Editing an antibody Fv against a Pseudomonas acyl carrier protein

The starting design is an Fv lying across the helical stretch from S25 to M33 of an acyl carrier protein from an unclassified Pseudomonas. The structures are models, and every shift in binding is a computed prediction that no experiment has checked.

Target: MDYFKSTRRNITPNSRLVEDLYIDSMSLVELVMALNESFAIELPEDEVAQWKTVRDICTSIVSCPHTMS

Starting design: VH: EVQLVQSGGGLVQPGRSLRLSCTASGFTSSPLMYSWVRQAPGKGLEWVGFIRNVAGIITTEYAASVKGRFTISRDDSKSIAYLQMNSLKTEDTAVYYCTRLEIRNRYWGQGTLVTVSS VL: DVVMTQSPLSLPVTPGEPASISCRSSQSLLSSFGFNRLDWYLQKPGQSPQLLIYLASKRASGVPDRFSGSGSGTDFTLKISRVEAEDVGVYYCMQMTPDSPATFGPGTKVDIK

Structure prediction before any mutation:
Amino acid sequence: MDYFKSTRRNITPNSRLVEDLYIDSMSLVELVMALNESFAIELPEDEVAQWKTVRDICTSIVSCPHTMS
Amino acid sequence: EVQLVQSGGGLVQPGRSLRLSCTASGFTSSPLMYSWVRQAPGKGLEWVGFIRNVAGIITTEYAASVKGRFTISRDDSKSIAYLQMNSLKTEDTAVYYCTRLEIRNRYWGQGTLVTVSS
Amino acid sequence: DVVMTQSPLSLPVTPGEPASISCRSSQSLLSSFGFNRLDWYLQKPGQSPQLLIYLASKRASGVPDRFSGSGSGTDFTLKISRVEAEDVGVYYCMQMTPDSPATFGPGTKVDIK
């Protein structure tokens, strides 16, 4: 939630990734890589495939265990 | 182990149709995007088109040289992508590769030869 | 369309020596997320292309660490720190933007001299 508020104006949890934010395949790949690094997590690809809104992203981040090094 | 296994292809006359299949196995989820790339004999690589699924929205795009003649489709329940090629021309002769976009990799099939000749 | 060029087009090499391949794009490949949308592939004789480097600098799984990628914007380089015999083939750079046609460089043929 807070990550997206800092990166885009007028983004809300209900913002739709494609219809409102125009996210394409490569942008989604890049976003996932950026999130994994920023939060030290590894977002599950099956969850990413189901994302429709910003809320879905935030839910995945919150429920994801931190990666171990 | 992950694999993209292609089938279809062969020798056909100009004006005819073929359908290529690309079957994925060993992957944990459906991909964001399948693409088709072709390589004419002795030539470089040329993008043909893609089919993507982002947030449940299916989108296709095609190279100008094939638009209106080729159609890309996918059946995620069977982990298969298809390339339907109609109104084939001799300049469509190539090895056709399917590709699959993943977060940390780009997977390619083994290639399927399509020869369009009278 | 984004035009991709490569230099050299032919690169004879001696095993054990370094090699370098240049790729240039007609437009910047830097995305708003700060990644360069450029991949490097190797097509060994008789095989399909295989990914070496994605997003300009990230090594794909299973790719030896003698391969590295660098560059940003319009200028990119693939380096092989010590060439091995199995590294022969044609190296392609490719830009991949989902909203426009992906395009490939013309390829660089690497062969043992």
């Amino acid at each position: 939630m807070d990550y997206f508020k800092s990166t885009r104006r007028n983004i809300t949890p209900n913002s739709r990734l494609v219809e409102d934010l125009y996210i394409d395949s490569m942008s989604l790949v890049e976003l996932v890589m950026a999130l994994n690094e920023s939060f030290a997590i590894e977002l599950p690809e099956d969850e990413v495939a189901q994302w429709k809104t910003v809320r879905d992203i935030c839910t995945s981040i919150v429920s994801c265990p931190h990666t171990m090094s | 182990e992950v694999q993209l296994v292609q089938s279809g292809g062969g020798l056909v006359q100009p004006g005819r149709s073929l359908r290529l299949s690309c079957t994925a196995s060993g992957f944990t989820s459906s991909p964001l995007m399948y693409s088709w790339v072709r390589q004419a004999p002795g030539k470089g690589l040329e993008w043909v088109g893609f089919i993507r699924n982002v947030a449940g929205i299916i989108t296709t795009e095609y190279a100008a040289s094939v638009k209106g003649r080729f159609t890309i489709s996918r059946d995620d329940s069977k982990s298969i992508a298809y390339l339907q090629m109609n109104s084939l021309k001799t300049e469509d002769t190539a090895v056709y590769y399917c590709t699959r976009l993943e977060i940390r990799n780009r997977y390619w099939g083994q290639g399927t030869l399509v020869t369009v000749s009278s | 369309d984004v035009v991709m060029t490569q230099s050299p087009l032919s690169l004879p090499v001696t095993p054990g020596e370094p090699a370098s391949i240049s790729c240039r794009s007609s437009q910047s490949l830097l995305s708003s997320f700060g990644f360069n949308r450029l991949d490097w592939y190797l097509q060994k004789p008789g095989q399909s292309p295989q990914l070496l480097i994605y997003l300009a600098s990230k090594r794909a799984s299973g790719v030896p660490d003698r391969f590295s990628g660098s560059g940003s914007g319009t200028d990119f380089t693939l380096k092989i720190s010590r060439v091995e015999a199995e590294d022969v083939g044609v190296y392609y750079c490719m830009q991949m933007t989902p909203d426009s046609p992906a395009t490939f460089g013309p390829g660089t043929k690497v062969d043992i001299k």

Numbering is sequential along each chain. Binder residues carry VH or VL, and all others belong to the target. CDR-H3 rests on S25, M26, V29 and V32, near the acidic E42 and E45. CDR-H1 reaches L28 and D46, and CDR-H2 covers V18, D24 and K52. CDR-L1 surrounds E30, CDR-L2 lies over M33, and CDR-L3 touches D24 and M26. Each mutant is compared with the parent, the best design up to that point.

VL D99→E lengthens a CDR-L3 acid that has no steady contact with the target. The edit is predicted to be neutral. The glutamate finds no partner either, although VL F35 picks up a contact with A34.

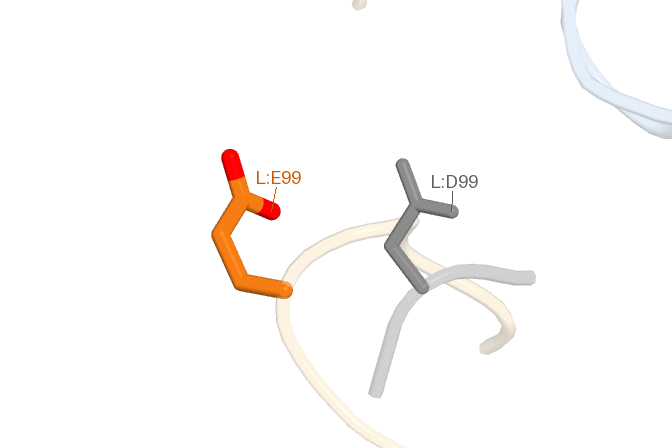
VL D99→E, with the old binder laid onto the new pose, the old side chain gray and the new orange; target residues, blue in these close-ups, are too distant to appear. Here and below, any dashes link polar atoms that lie close in one sampled model; only those that persist from model to model count as bonds in the text.

VH L32→F/VL F33→L enlarges a CDR-H1 residue resting on L28 and shrinks a CDR-L1 residue lying against S27, E30 and L31. The mutant ranks level with the parent. VH F32 extends to V29 and V48 while VL L33 lets go of S27, so the edits may offset each other or both matter little.

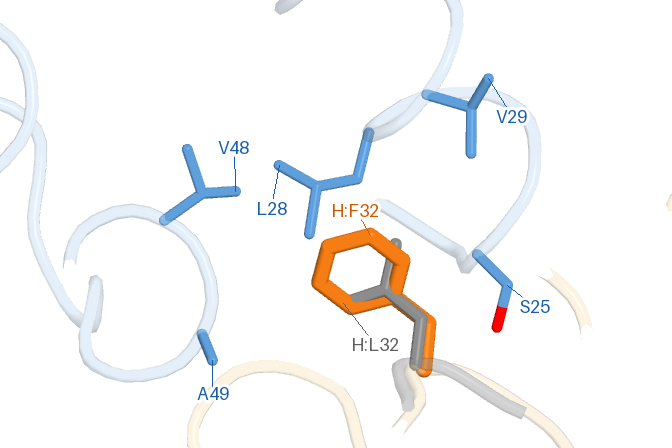
VH L32→F beside target S25, L28, V29, V48 and A49.

VH G56→D/VL F33→L pairs the same VL edit with an acid at a CDR-H2 glycine that makes no steady contact. Predicted affinity increases, and this mutant becomes the parent. VH D56 forms a salt bridge with K52, and VL L33 keeps E30 and L31. The charge pair is a plausible contributor, but this comparison cannot separate the edits.

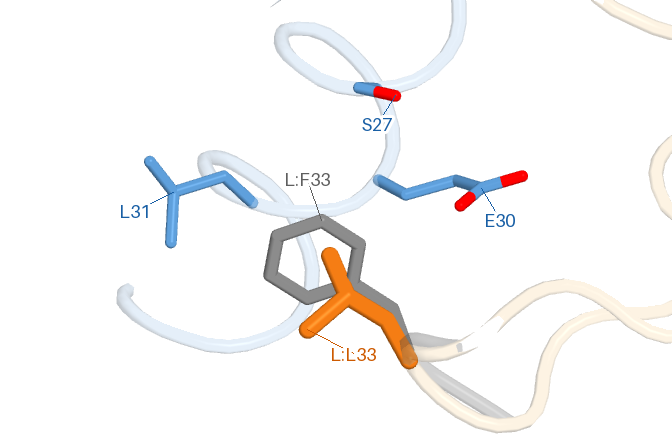
VL F33→L beside target S27, E30 and L31.

VL F35→Y adds a hydroxyl to a CDR-L1 ring that now touches E30, M33 and A34. Predicted affinity is essentially unchanged. The tyrosine hydrogen-bonds to the A34 backbone but loses M33, perhaps an even trade of nonpolar for polar contact.

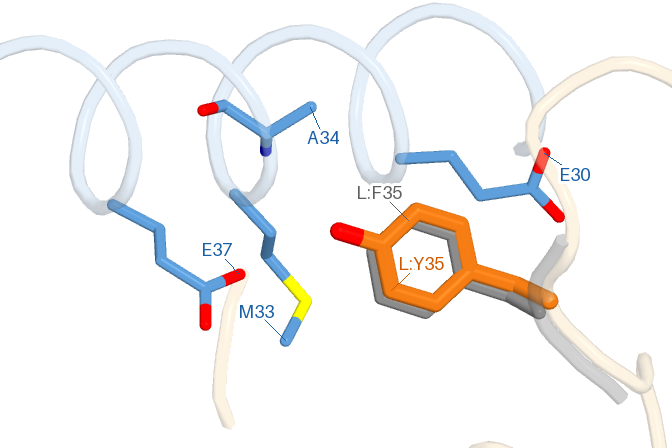
VL F35→Y near target E30, M33, A34 and E37.

VH E102→G removes a CDR-H3 carboxylate that sits close to E45. The predicted effect is positive, and the glycine is carried forward. It only grazes V29 and E45, so the gain probably comes from relieving repulsion between two acids.

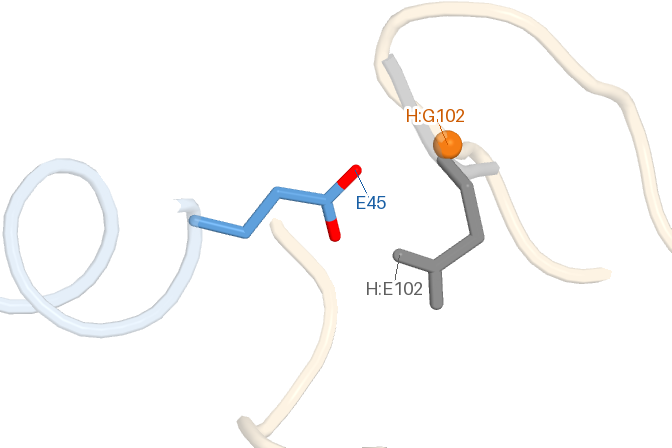
VH E102→G next to target E45.

VH R52→E reverses the charge of a CDR-H2 residue that, in the current parent, touches D24 and S25 and forms a salt bridge with D24. The mutant ranks higher and takes over as parent. VH E52 gives up D24 and hydrogen-bonds to both the side chain and backbone of S25. That serine begins a helix, where exposed backbone NH groups and the helix dipole tend to welcome a carboxylate, which may explain why this arrangement outweighs the salt bridge.

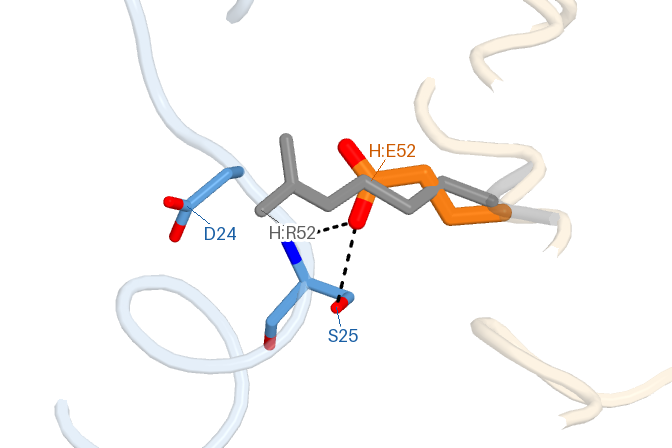
VH R52→E with target D24 and S25.

VH L32→G strips away the side chain that lies against S25 and L28. Predicted affinity decreases, so the leucine stays. Glycine loses L28 and scarcely reaches S25, and the salt bridge from VL K58 to E37 also disappears. Since the mutant carrying phenylalanine held level, the likely cost is lost hydrophobic bulk over L28, possibly with a looser loop.

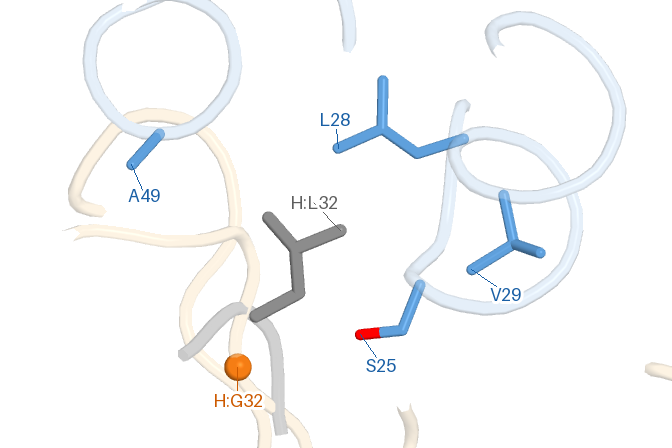
VH L32→G facing target S25, L28, V29 and A49.

VH S29→N alters a CDR-H1 residue in contact with D46. The predicted effect is negligible. Asparagine reaches E45 as well, but forms no hydrogen bond with either acid, so the added contact seems to be worth little.

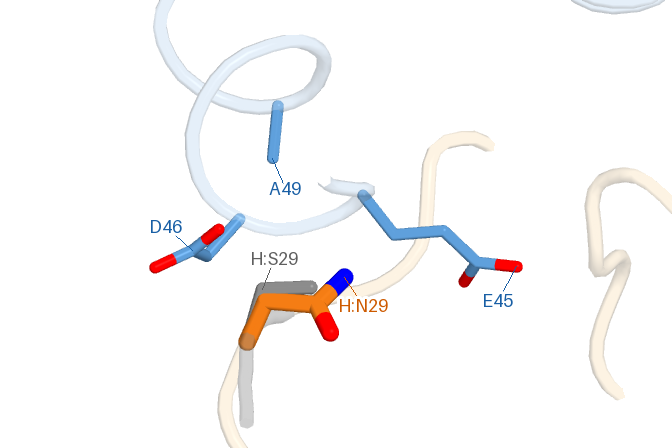
VH S29→N near target E45, D46 and A49.

VH D56→G restores the original glycine in place of the aspartate paired with K52. This ranks about the same, and the parent keeps its aspartate. Glycine hardly touches K52, so the salt bridge appears dispensable in this background, as charge pairs exposed to water often are.

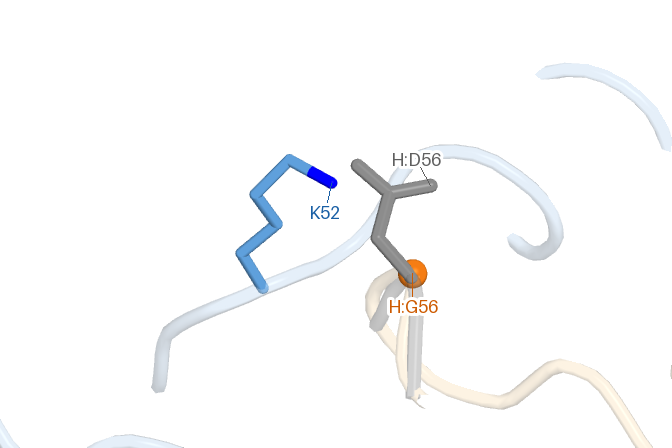
VH D56→G beside target K52.

VL L33→F undoes the companion edit, at the leucine touching E30 and L31. This too is predicted to be neutral, and leucine remains. The ring regains S27 to no evident benefit. Neither single reversion matters in this parent, so the earlier gain from the pair cannot be assigned to either edit.

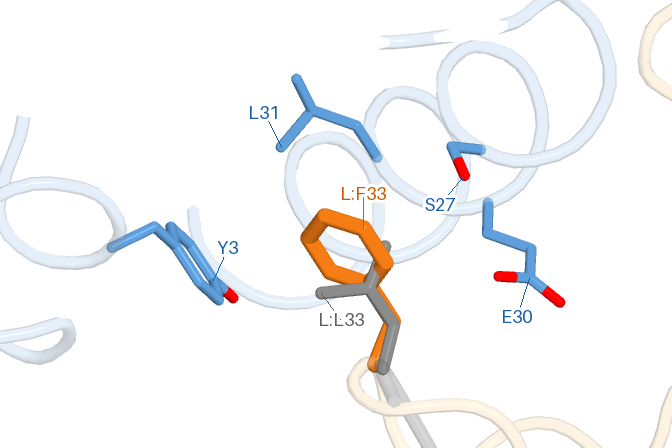
VL L33→F among target Y3, S27, E30 and L31.

VH G102→A adds a methyl group where glycine just brushes V29 and E45. Predicted affinity holds steady. Alanine makes equally little contact, while VH I103 and VH R104 replace VL L55 against M33. The tie suggests that the earlier gain here came from removing the glutamate, with no special need for glycine.

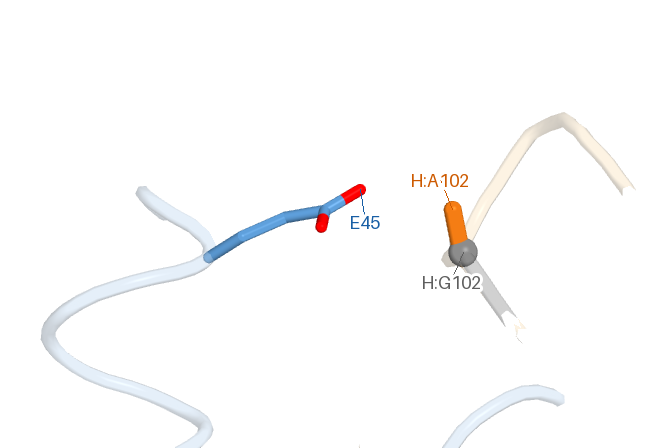
VH G102→A next to target E45.

VH A55→K/VH D56→T changes both CDR-H2 residues that touch K52, including the one holding the salt bridge. Predicted affinity is much lower. VH K55 contacts V18, W51 and K52 and hydrogen-bonds to the backbone of A49 and W51, while VH T56 has no steady partner. Elsewhere, VH S29 loses D46, VH V54 loses S25 and VH I57 loses E19. A long cation beside K52 may repel it and displace the loop. Losing the aspartate was harmless before, which casts suspicion on the lysine, but threonine is not tested alone.

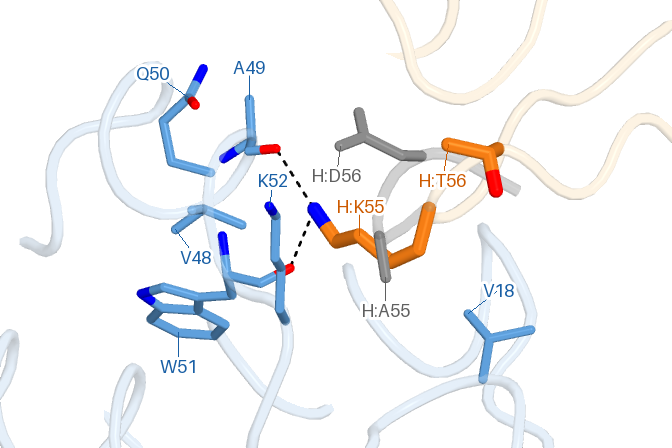
VH A55→K/VH D56→T with target V18, V48, A49, Q50, W51 and K52.

VL L33→K puts a positive charge on the position touching E30 and L31. The mutant ranks alongside the parent. Lysine keeps both contacts without forming a salt bridge to E30, so it probably serves as just another aliphatic chain. The link from VL K58 to E37 is lost without apparent cost.

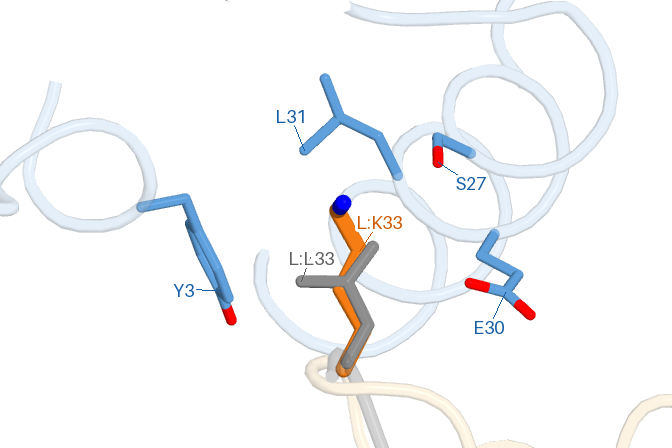
VL L33→K among target Y3, S27, E30 and L31.

VH L32→I/VH I57→L swaps isomers at two sites, the first against S25 and L28 and the second, in CDR-H2, against V18 and E19. The pair is predicted to be deleterious and is dropped. Both residues keep the same partners, so the contacts do not explain the loss. Altered branching could spoil the fit at either site.

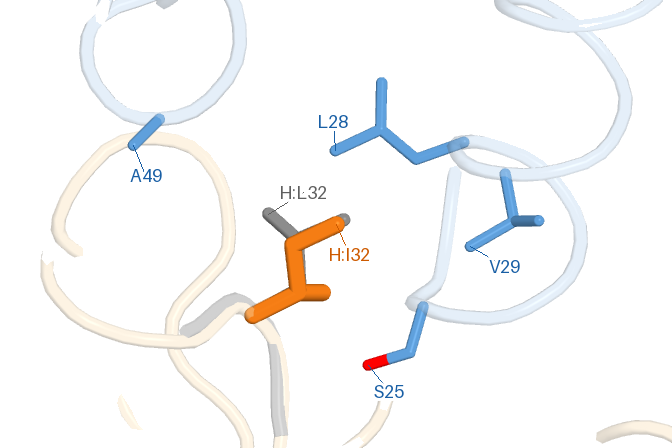
VH L32→I facing target S25, L28, V29 and A49.

VH I57→V/VL D99→N trims the residue on V18 and E19 and neutralizes the CDR-L3 acid that has no partner. Predicted affinity stays about where it was. VH V57 holds V18 but releases E19, and VL N99 remains out of contact, suggesting that neither the E19 contact nor this charge counts for much.

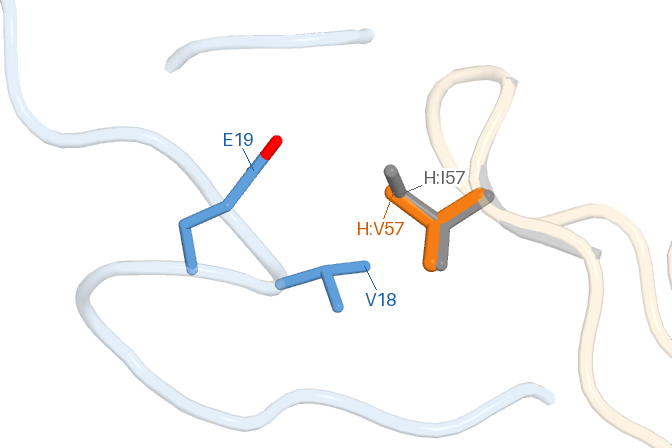
VH I57→V beside target V18 and E19.

VH L101→A/VL S31→H shortens the CDR-H3 leucine seated on S25, M26 and V29 and replaces the CDR-L1 serine hydrogen-bonded to E30. The predicted effect is strongly negative. VH A101 has no steady contact, VL H31 only skims E30, and VL L55 comes off M33. Losing central hydrophobic packing and a hydrogen bond together would account for this, though their shares are unknown.

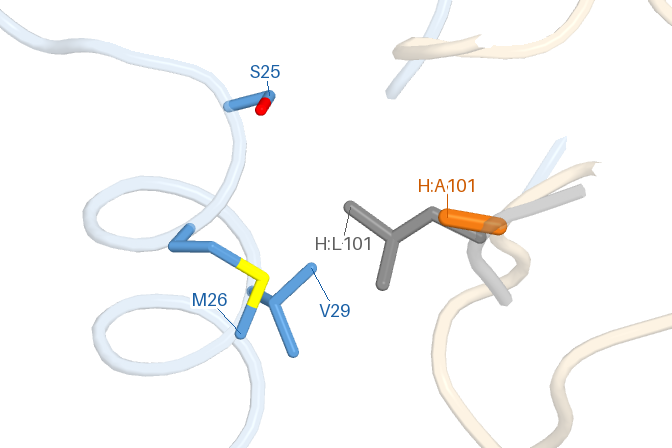
VH L101→A with target S25, M26 and V29.

VL L33→I moves the branch point of the side chain on E30 and L31. The ranking shows no real change. Isoleucine keeps E30 and trades L31 for Y3 and S27, while VH I103 and VH R104 again replace VL L55 at M33. With aromatic, aliphatic and basic residues all doing about equally well, this position looks permissive.

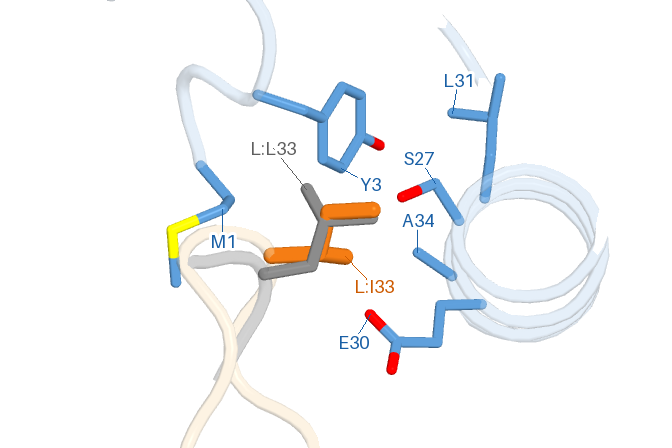
VL L33→I among target M1, Y3, S27, E30, L31 and A34.

The best design overall carries VH R52→E/VH G56→D/VH E102→G/VL F33→L. It ranks far higher than the start, and its interface is modelled with confidence.

Final design: VH: EVQLVQSGGGLVQPGRSLRLSCTASGFTSSPLMYSWVRQAPGKGLEWVGFIENVADIITTEYAASVKGRFTISRDDSKSIAYLQMNSLKTEDTAVYYCTRLGIRNRYWGQGTLVTVSS VL: DVVMTQSPLSLPVTPGEPASISCRSSQSLLSSLGFNRLDWYLQKPGQSPQLLIYLASKRASGVPDRFSGSGSGTDFTLKISRVEAEDVGVYYCMQMTPDSPATFGPGTKVDIK

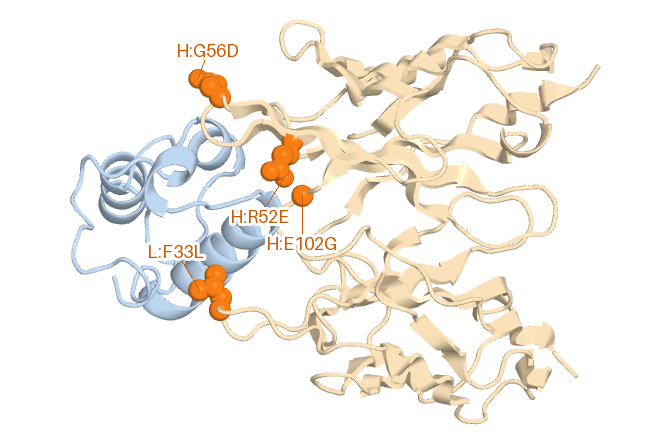
The final complex, target in pale blue and binder in pale orange, with side chains that differ from the start as orange spheres.

Against this target, the predictions favor hydrophobic cover for the helix around M26, L28, V29 and V32, supplied by leucines at VH 32 and VH 101 and isoleucine at VH 103. Around that core they prefer a carboxylate at VH 52 to hydrogen-bond with S25, and a small uncharged residue at VH 102 beside E45. The modelled interface also holds E30 with VL S31 and VL R37, pairs E42 with VH R104, and covers M33 with VL F35, VL Y54, VL L55 and VL K58. Of these, only VL F35 was varied alone, and tyrosine does as well there. VH 29, VL 33 and VL 99 accept the alternatives tried, and VH 56 takes aspartate or glycine.

The predictions argue against an acid facing E45 and against glycine at VH 32. On the evidence of paired edits only, they also discourage a long cation at VH 55 beside K52, shrinking VH L101 while replacing VL S31, and swapping isomers at both VH 32 and VH 57. Extra contacts or salt bridges do not in themselves raise predicted affinity here.